Interviewer: The target is a bacterial FAS1 domain-containing protein: MTAADLVDTLKGEGPFTVFAPSDDAFAALPEGTVETLVKPENKDRLTAILLLHVLPGKVMAADVAGQVLDPGTAGGATVHIDGSNGVTVNAANVVTADIECTNGVIHVIDAVLLPSG

The starting antibody Fv, numbered sequentially along each chain, is: VH: DVQLQESGPSLVKPSQTLSLTCSVTGDSITRHGWSWIRKFPGNRLEYMGYVFSRRFAIYNPSLKSRISITRDTSKNQYYLDLNSVTTEDTATYYCANNTLEYWGQGTLVTVSA VL: DIVLTQSPATLSVTPGNSVSLSCRASQSVGDYLHWYQQKSHESPRLLIKYASRRASGIPSRFRGRGRGTRFRLSINSVETEDFGMYFCQQSLEPNKTFGGGTKLEIK

This is the structural model for those sequences.
Amino acid sequence: MTAADLVDTLKGEGPFTVFAPSDDAFAALPEGTVETLVKPENKDRLTAILLLHVLPGKVMAADVAGQVLDPGTAGGATVHIDGSNGVTVNAANVVTADIECTNGVIHVIDAVLLPSG
Amino acid sequence: DVQLQESGPSLVKPSQTLSLTCSVTGDSITRHGWSWIRKFPGNRLEYMGYVFSRRFAIYNPSLKSRISITRDTSKNQYYLDLNSVTTEDTATYYCANNTLEYWGQGTLVTVSA
Amino acid sequence: DIVLTQSPATLSVTPGNSVSLSCRASQSVGDYLHWYQQKSHESPRLLIKYASRRASGIPSRFRGRGRGTRFRLSINSVETEDFGMYFCQQSLEPNKTFGGGTKLEIK
């Protein structure tokens, strides 16, 4: 499953929340990470990574202000959201919040969400 | 609190379709993804798949040609359809949320002539 | 599929003693490994999430550890209500898999 396939699958449905890494967030990945993940043998791992970036429902920055949550993602793993001082998702900071679209909201983050461990 | 309850037939004939319903109370089904799991005789658990939205579901590859998981938001229910069953599909079937934290009670389905 | 192998298949223990259950993954799952308890005629109950975090309401005598391919569930001072089946489960991939289980029974 590619990112484009996921977008097409979610069109016309929702609402959803998407954490979108910035270009700088991708540049911060260890060298060769993207090249390795796109190999066919890593399809399931790539899918798991993509699904970490999607939540059911529309979650605005105000909804998490002052809150600490562990919501389930589209892949069934959870992420850790801390709204105590700005908003973080796992180790990533939300750098642009509340980009509304027809079927949900996008938050730009400064690191790619990866399976912890 | 979120509660899940399986319902459907306890006996299905080989080659037919097994159809089960999970009724969800305590939250809207749009706020979670929803899974089906089964336990075979001998205590082996098998994850069957989940539905996340109307068009988004992921299935266990061993079942992919036979399985469909769907939902109806107006009834707050989601469903399992498993086609072309054999006696090897005899199991206790559970519904659960996508993080597998909340489970139904389970329903035993026997596939027999 | 990621195969999870649990050992031993059966573990007999006298209440009050401590035990440790093993789960081995066929490939690294990071810390995306969870533990469930299932007693007779009940649904599975989540005990430990993400290798080491106790789920809400789980007694502190249950402890998980591990990372990658090797995981253990420890139960200190086993109580009579602890007897039953224990399963590990990985969530690294959306196609989740379970281990074959360990039966904990009274000695």

Designer: Every structure and binding verdict here is a prediction from a modeled, scored interface, not a measurement.

Interviewer: What happens with light Gln27Glu, Asp31His and Glu93Lys?

Designer: Gln27 has no steady contact, Asp31 hydrogen-bonds to target Ser116, and Glu93 sits near the like-charged target Asp44. The variant is far inferior by the score. It cannot be placed reliably, so contacts do not explain why.

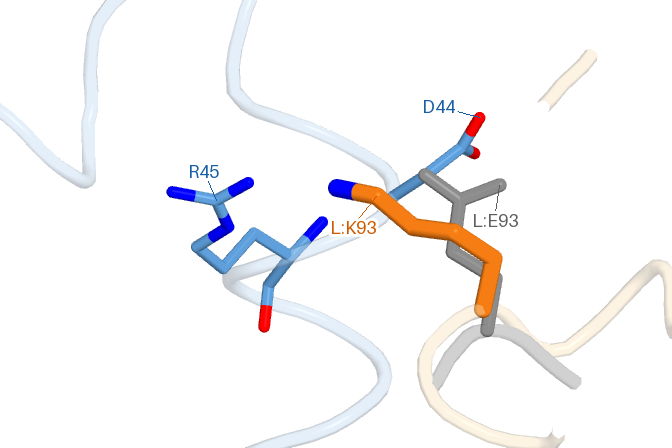
Light Glu93Lys overlaid on the parent's pose near target Asp44 and Arg45, with the old side chain gray, the new orange and the target blue. The close-ups each come from a single predicted structure, whose polar contacts are dashed; the text counts only contacts that most of the models share.

Interviewer: And heavy Gly33Phe with Ser53Asn?

Designer: Gly33 makes no lasting contact, while Ser53 hydrogen-bonds to target Glu13 and touches Phe16. This pair is superior by the score and becomes the parent. Phe33 lies against target Leu55, Pro56, Thr73 and Ala74, and Asn53 bonds to the target backbone at Thr9 and Glu13. The ring probably covers nonpolar surface that glycine leaves bare, though either substitution could contribute.

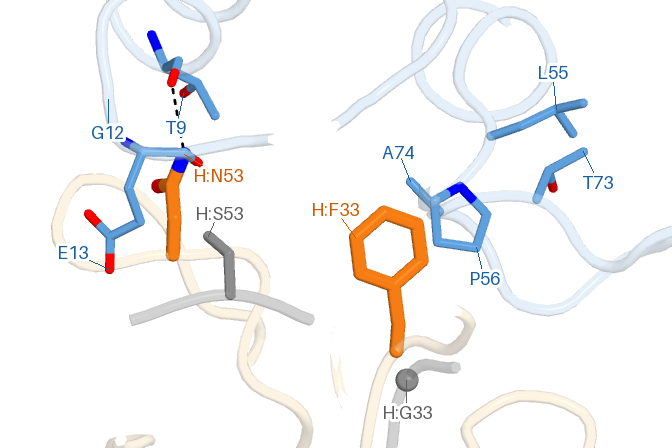
Heavy Ser53Asn and Gly33Phe beside target Thr9, Glu13, Leu55, Pro56 and Ala74.

Interviewer: What about heavy Phe56Leu with light Pro94Leu?

Designer: Phe56 rests on target Met1, Thr9 and Leu51, and Pro94 on target Ala48 and Leu51. By the score, the result is inferior. Leu94 reaches additional target residues, but Leu56 keeps only Thr9. Losing aromatic coverage or proline's rigidity may outweigh that reach.

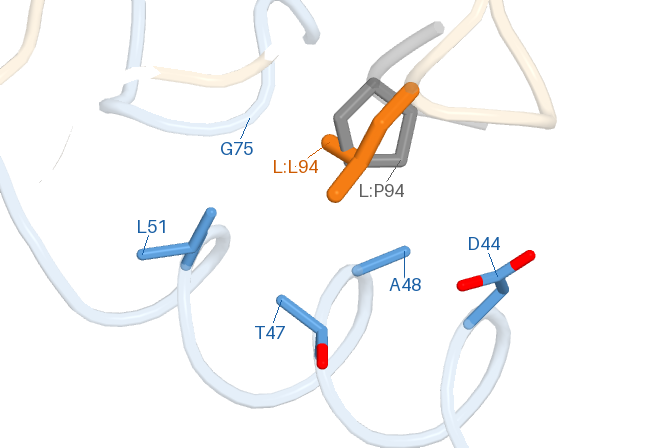
Light Pro94Leu beside target Thr47, Ala48, Leu51 and Gly75.

Interviewer: How do heavy Tyr50Phe and Arg54Asn fare with light Ser91Asn?

Designer: Tyr50 hydrogen-bonds to the backbone of target Ala74, Arg54 forms a salt bridge with target Glu13, and Ser91 grazes target Ala77. The combination scores as superior and is the new parent. Phe50 meets target Leu51 and Ala74, while Asn91 bonds to the backbone of target Gly76. Asn54 has no steady partner, but heavy framework Arg71 and Thr73 take up Glu13. Asn91's longer reach plausibly helps, although its share is not isolated here.

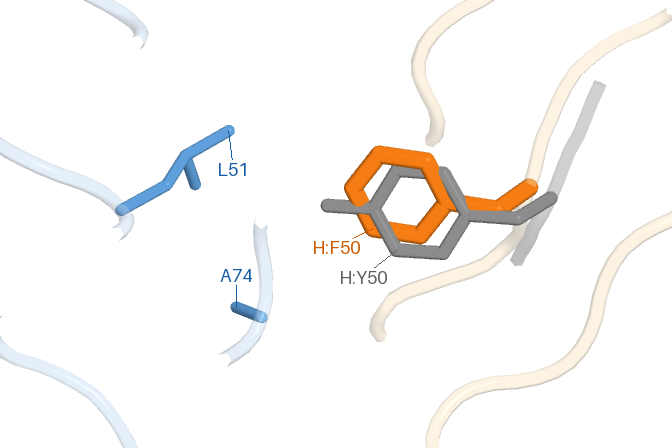
Heavy Tyr50Phe beside target Leu51 and Ala74.

Interviewer: What of light Ser28Asn, Tyr32Ile and Leu92Ile?

Designer: Tyr32 covers target Ala77, Pro115 and Ser116, while the other two only brush the target. The score is essentially level, so the parent stays. Ile32 keeps little contact, but Ile92 reaches target Arg45 and light Asp31 bonds to Ser116, perhaps compensating.

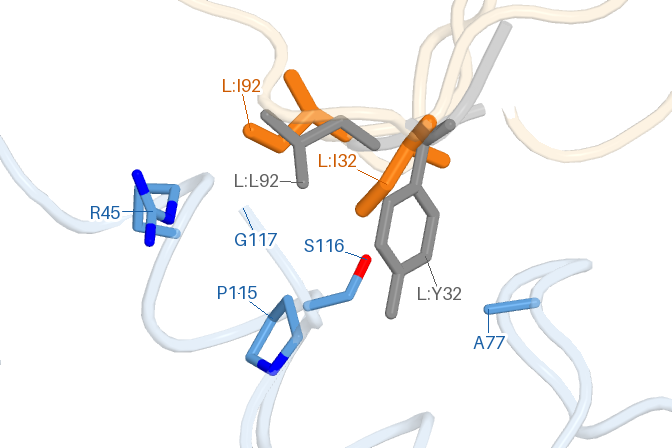
Light Tyr32Ile and Leu92Ile with target Arg45, Ala77, Pro115 and Ser116.

Interviewer: And heavy Phe33Ala with Asn98Leu?

Designer: Phe33 covers the patch around target Pro56, and Asn98 hydrogen-bonds to the backbone of target Ala74. The score rates this far inferior. No dependable pose emerges, but alanine presumably cannot fill the ring's space, and leucine's side chain cannot hydrogen-bond.

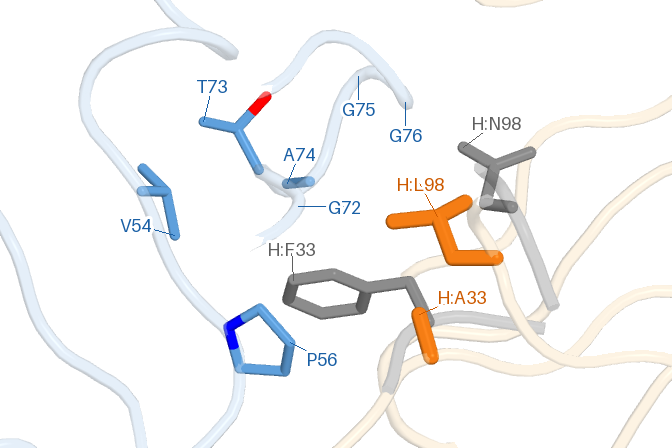
Heavy Phe33Ala and Asn98Leu with target Pro56, Thr73 and Ala74.

Interviewer: What do heavy Arg31Tyr and light Gly30Asn do?

Designer: Arg31 skims target Pro56, and Gly30 skims target Ser116 and Gly117. The variant is greatly inferior by the score, with no trustworthy placement. Such faint contacts do not explain it, though glycine may allow a loop shape that matters.

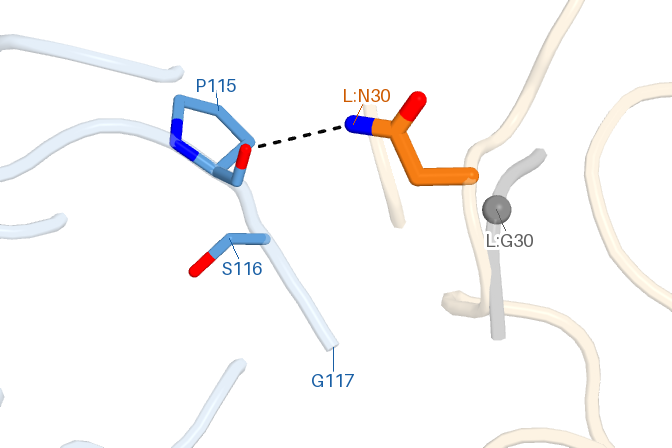
Light Gly30Asn near target Pro115, Ser116 and Gly117.

Interviewer: Suppose light Gly30Asn comes with heavy Phe33Met and Phe56Asn?

Designer: Gly30 lies at the interface's edge, Phe33 on the target's Pro56 patch, and Phe56 against target Met1 and Thr9. This too scores as far inferior, and its pose is uncertain. Removing both rings may cost packing, but Gly30Asn is also a suspect.

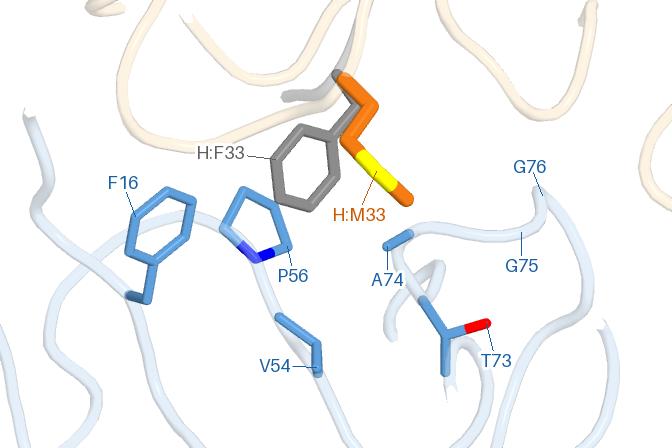
Heavy Phe33Met overlaid on the parent's pose near target Pro56, Thr73 and Ala74.

Interviewer: How about heavy Phe50Tyr, Asn53Ser and Arg55Ser?

Designer: Phe50 touches target Leu51 and Ala74, Asn53 bonds to target backbone, and Arg55 pairs with target Asp8. By the score it is inferior by a wide margin. Tyr50 regains its bond to Ala74, but the serines lose the backbone bonds and salt bridge, and the heavy framework releases target Glu13. That polar network seems worth more than the restored hydroxyl.

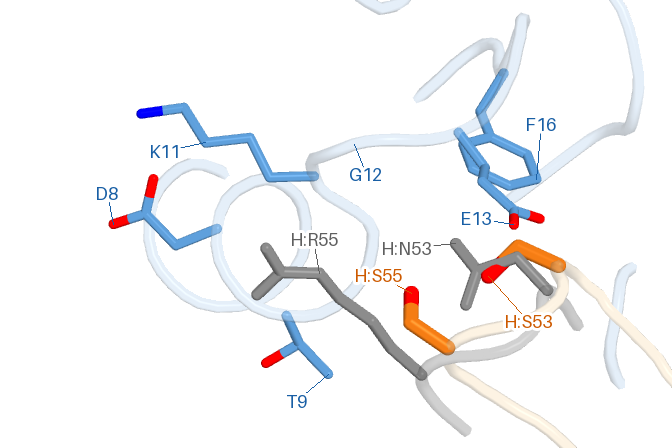
Heavy Asn53Ser and Arg55Ser with target Asp8, Thr9, Lys11 and Glu13.

Interviewer: And heavy Phe56Ile and Asn98His with light Pro94Trp?

Designer: Phe56 contacts target Met1 and Thr9, Asn98 bonds to target Ala74, and Pro94 nestles against target Thr47, Ala48 and Leu51. The outcome is far inferior by the score, without a reliable pose. Tryptophan might crowd that helix, but the three effects cannot be separated.

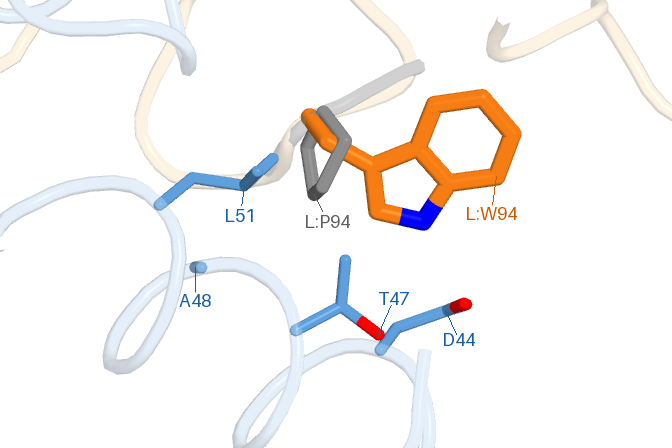
Light Pro94Trp overlaid on the parent's pose near target Thr47, Ala48 and Leu51.

Interviewer: What follows from heavy Asn98Thr with light Pro94Ala and Lys96Leu?

Designer: Asn98 and Lys96 bond to the target backbone at Ala74 and Gly75 respectively, and Pro94 sits on the helix. The score marks this as inferior. Ala94 gains a backbone bond to target Asp44, but Thr98 and Leu96 hardly reach the target, and light Asn91 loses its bond to target Gly76. This glycine-rich loop probably needs polar partners for its exposed backbone.

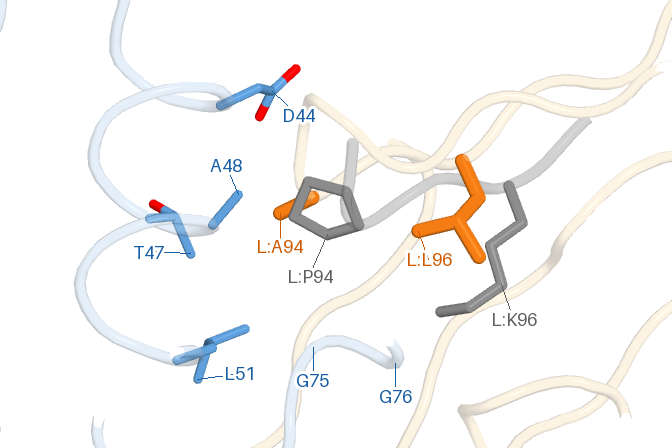
Light Pro94Ala and Lys96Leu with target Asp44, Thr47, Gly75 and Gly76.

Interviewer: What about heavy Phe52Lys with light Lys96Trp?

Designer: Phe52 sits among target Thr9, Phe16, Leu51, Val54 and Ala74, while Lys96 bonds to target Gly75. The pair proves far inferior by the score and has no convincing placement. Burying a charge among nonpolar groups is a likely cost, as is replacing lysine's flexible donor with a bulky ring.

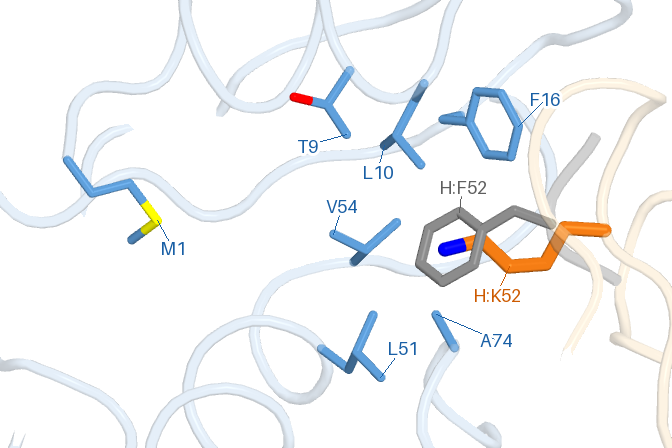
Heavy Phe52Lys among target Thr9, Phe16, Leu51, Val54 and Ala74.

Interviewer: And heavy Phe52Leu with Ile58Thr?

Designer: Phe52 fills that same pocket, and Ile58 lightly touches target Thr47 and Leu51. This variant scores as inferior to the parent. Leu52 retains only target Thr9 and Phe16, and Thr58 has no stable contact. Leucine suits the pocket's chemistry but seems too small to span it.

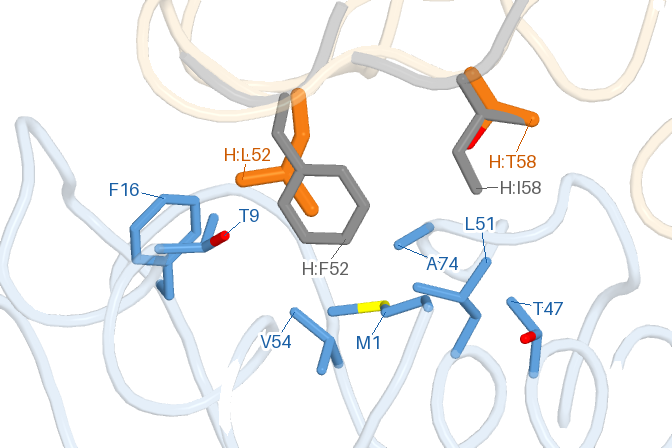
Heavy Phe52Leu and Ile58Thr with target Thr9, Phe16, Thr47 and Leu51.

Interviewer: How do light Asn91Ser and Pro94Ala compare?

Designer: Asn91 bonds to the backbone of target Gly76, and Pro94 lies along the helix by target Leu51. Their replacement is far inferior by the score. Both smaller side chains merely graze the target, suggesting that the lost bond, the lost packing or both matter.

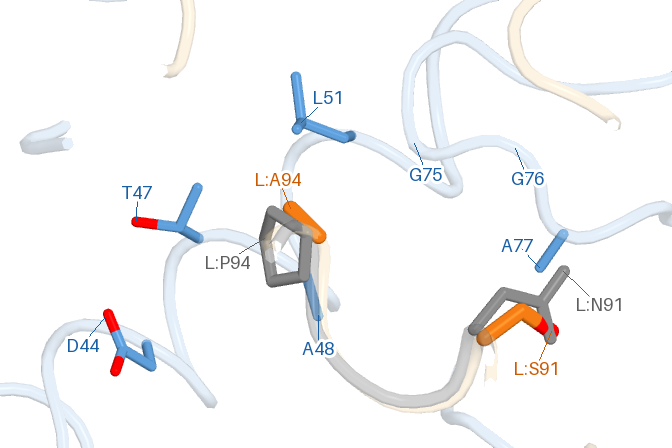
Light Pro94Ala and Asn91Ser with target Ala48, Leu51, Gly76 and Ala77.

Interviewer: What if light Asn91Ser joins heavy Phe33Ile and Asn98Leu?

Designer: The asparagines hold the target backbone at Gly76 and Ala74, and Phe33 covers the target's Pro56 patch. The score puts this down as greatly inferior. The pose is unresolved, so I can only infer a cost from removing both amides and the flat ring.

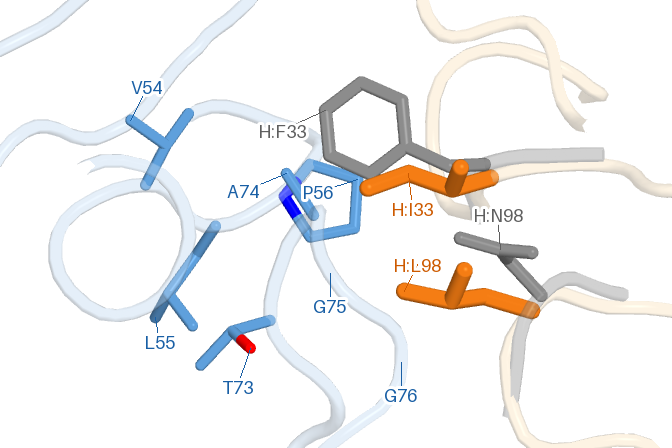
Heavy Phe33Ile and Asn98Leu overlaid on the parent's pose near target Pro56, Ala74 and Gly76.

Interviewer: And heavy Thr30Val and Phe33Arg with light Gly30Thr?

Designer: Heavy Thr30 touches target Pro15 and shares a backbone bond with target Gly57. Phe33 occupies its usual patch, and light Gly30 brushes target Ser116 and Gly117. Again the variant is far inferior by the score, with no settled pose. Arginine may suit that largely nonpolar patch poorly, and branched threonine may strain the light loop.

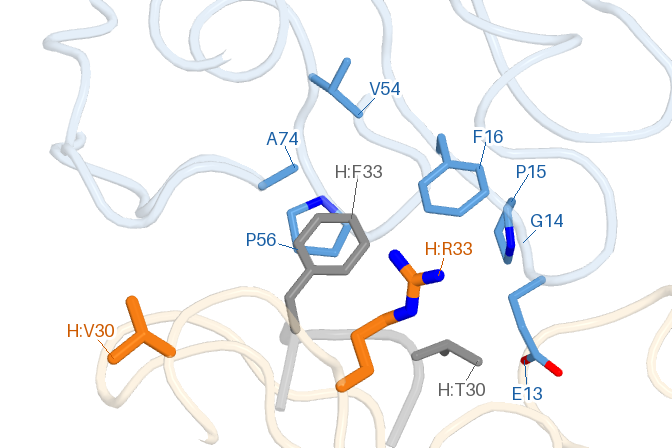
Heavy Phe33Arg and Thr30Val with target Pro15, Pro56 and Ala74.

Interviewer: What happens with heavy Phe33Tyr and Ile58Val?

Designer: Phe33 contacts target Leu55, Pro56, Thr73 and Ala74, while Ile58 just reaches the target helix. Conservative as they look, the substitutions are far inferior by the score. Tyr33 keeps the same partners and Val58 stays marginal, but heavy Arg71 and Thr73 loosen their hold on target Glu13. The hydroxyl might shift the fit, though local contacts do not explain so large a drop.

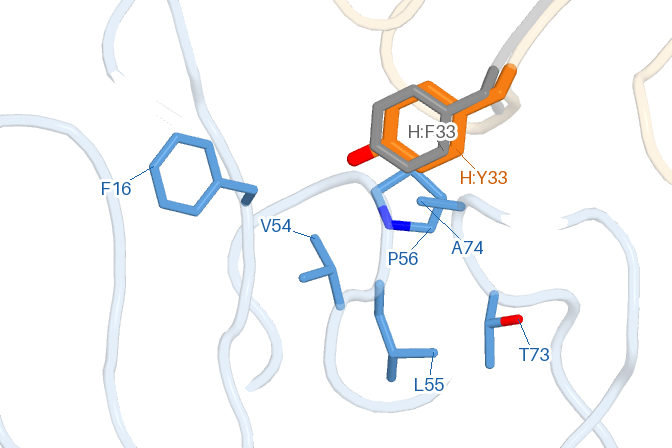
Heavy Phe33Tyr beside target Leu55, Pro56, Thr73 and Ala74.

Interviewer: Which design is best overall?

Designer: The one carrying heavy Gly33Phe, Tyr50Phe, Ser53Asn and Arg54Asn with light Ser91Asn. It is far superior to the start by the score, and its predicted interface is moderately confident: VH: DVQLQESGPSLVKPSQTLSLTCSVTGDSITRHFWSWIRKFPGNRLEYMGFVFNNRFAIYNPSLKSRISITRDTSKNQYYLDLNSVTTEDTATYYCANNTLEYWGQGTLVTVSA VL: DIVLTQSPATLSVTPGNSVSLSCRASQSVGDYLHWYQQKSHESPRLLIKYASRRASGIPSRFRGRGRGTRFRLSINSVETEDFGMYFCQQNLEPNKTFGGGTKLEIK

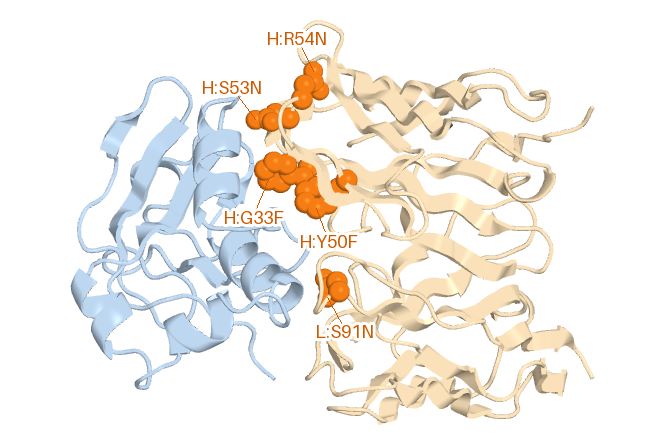
The final complex, with the target pale blue, the binder pale orange and side chains that differ from the start as orange spheres.

Interviewer: So what does this target want from a binder?

Designer: The predictions favor aromatic packing bordered by hydrogen bonds to target backbone. Phenylalanines at heavy 33, 50 and 52 cover the surface around target Phe16, Leu51, Pro56 and Ala74. Heavy Phe56 adds packing on target Met1 and Thr9, and compact light Pro94 fits the helix.

For polar contacts, they favor heavy Asn98 with light Asn91 and Lys96 along target Ala74 to Gly76, and heavy Asn53, Arg55, Arg71 and Thr73 along target Asp8 to Gly14.

They disfavor shrinking or charging the central rings, stripping out those polar partners, and replacing light Gly30. Even tyrosine at heavy 33 deserves caution. Because the substitutions come in groups, each preference at a single position remains an inference.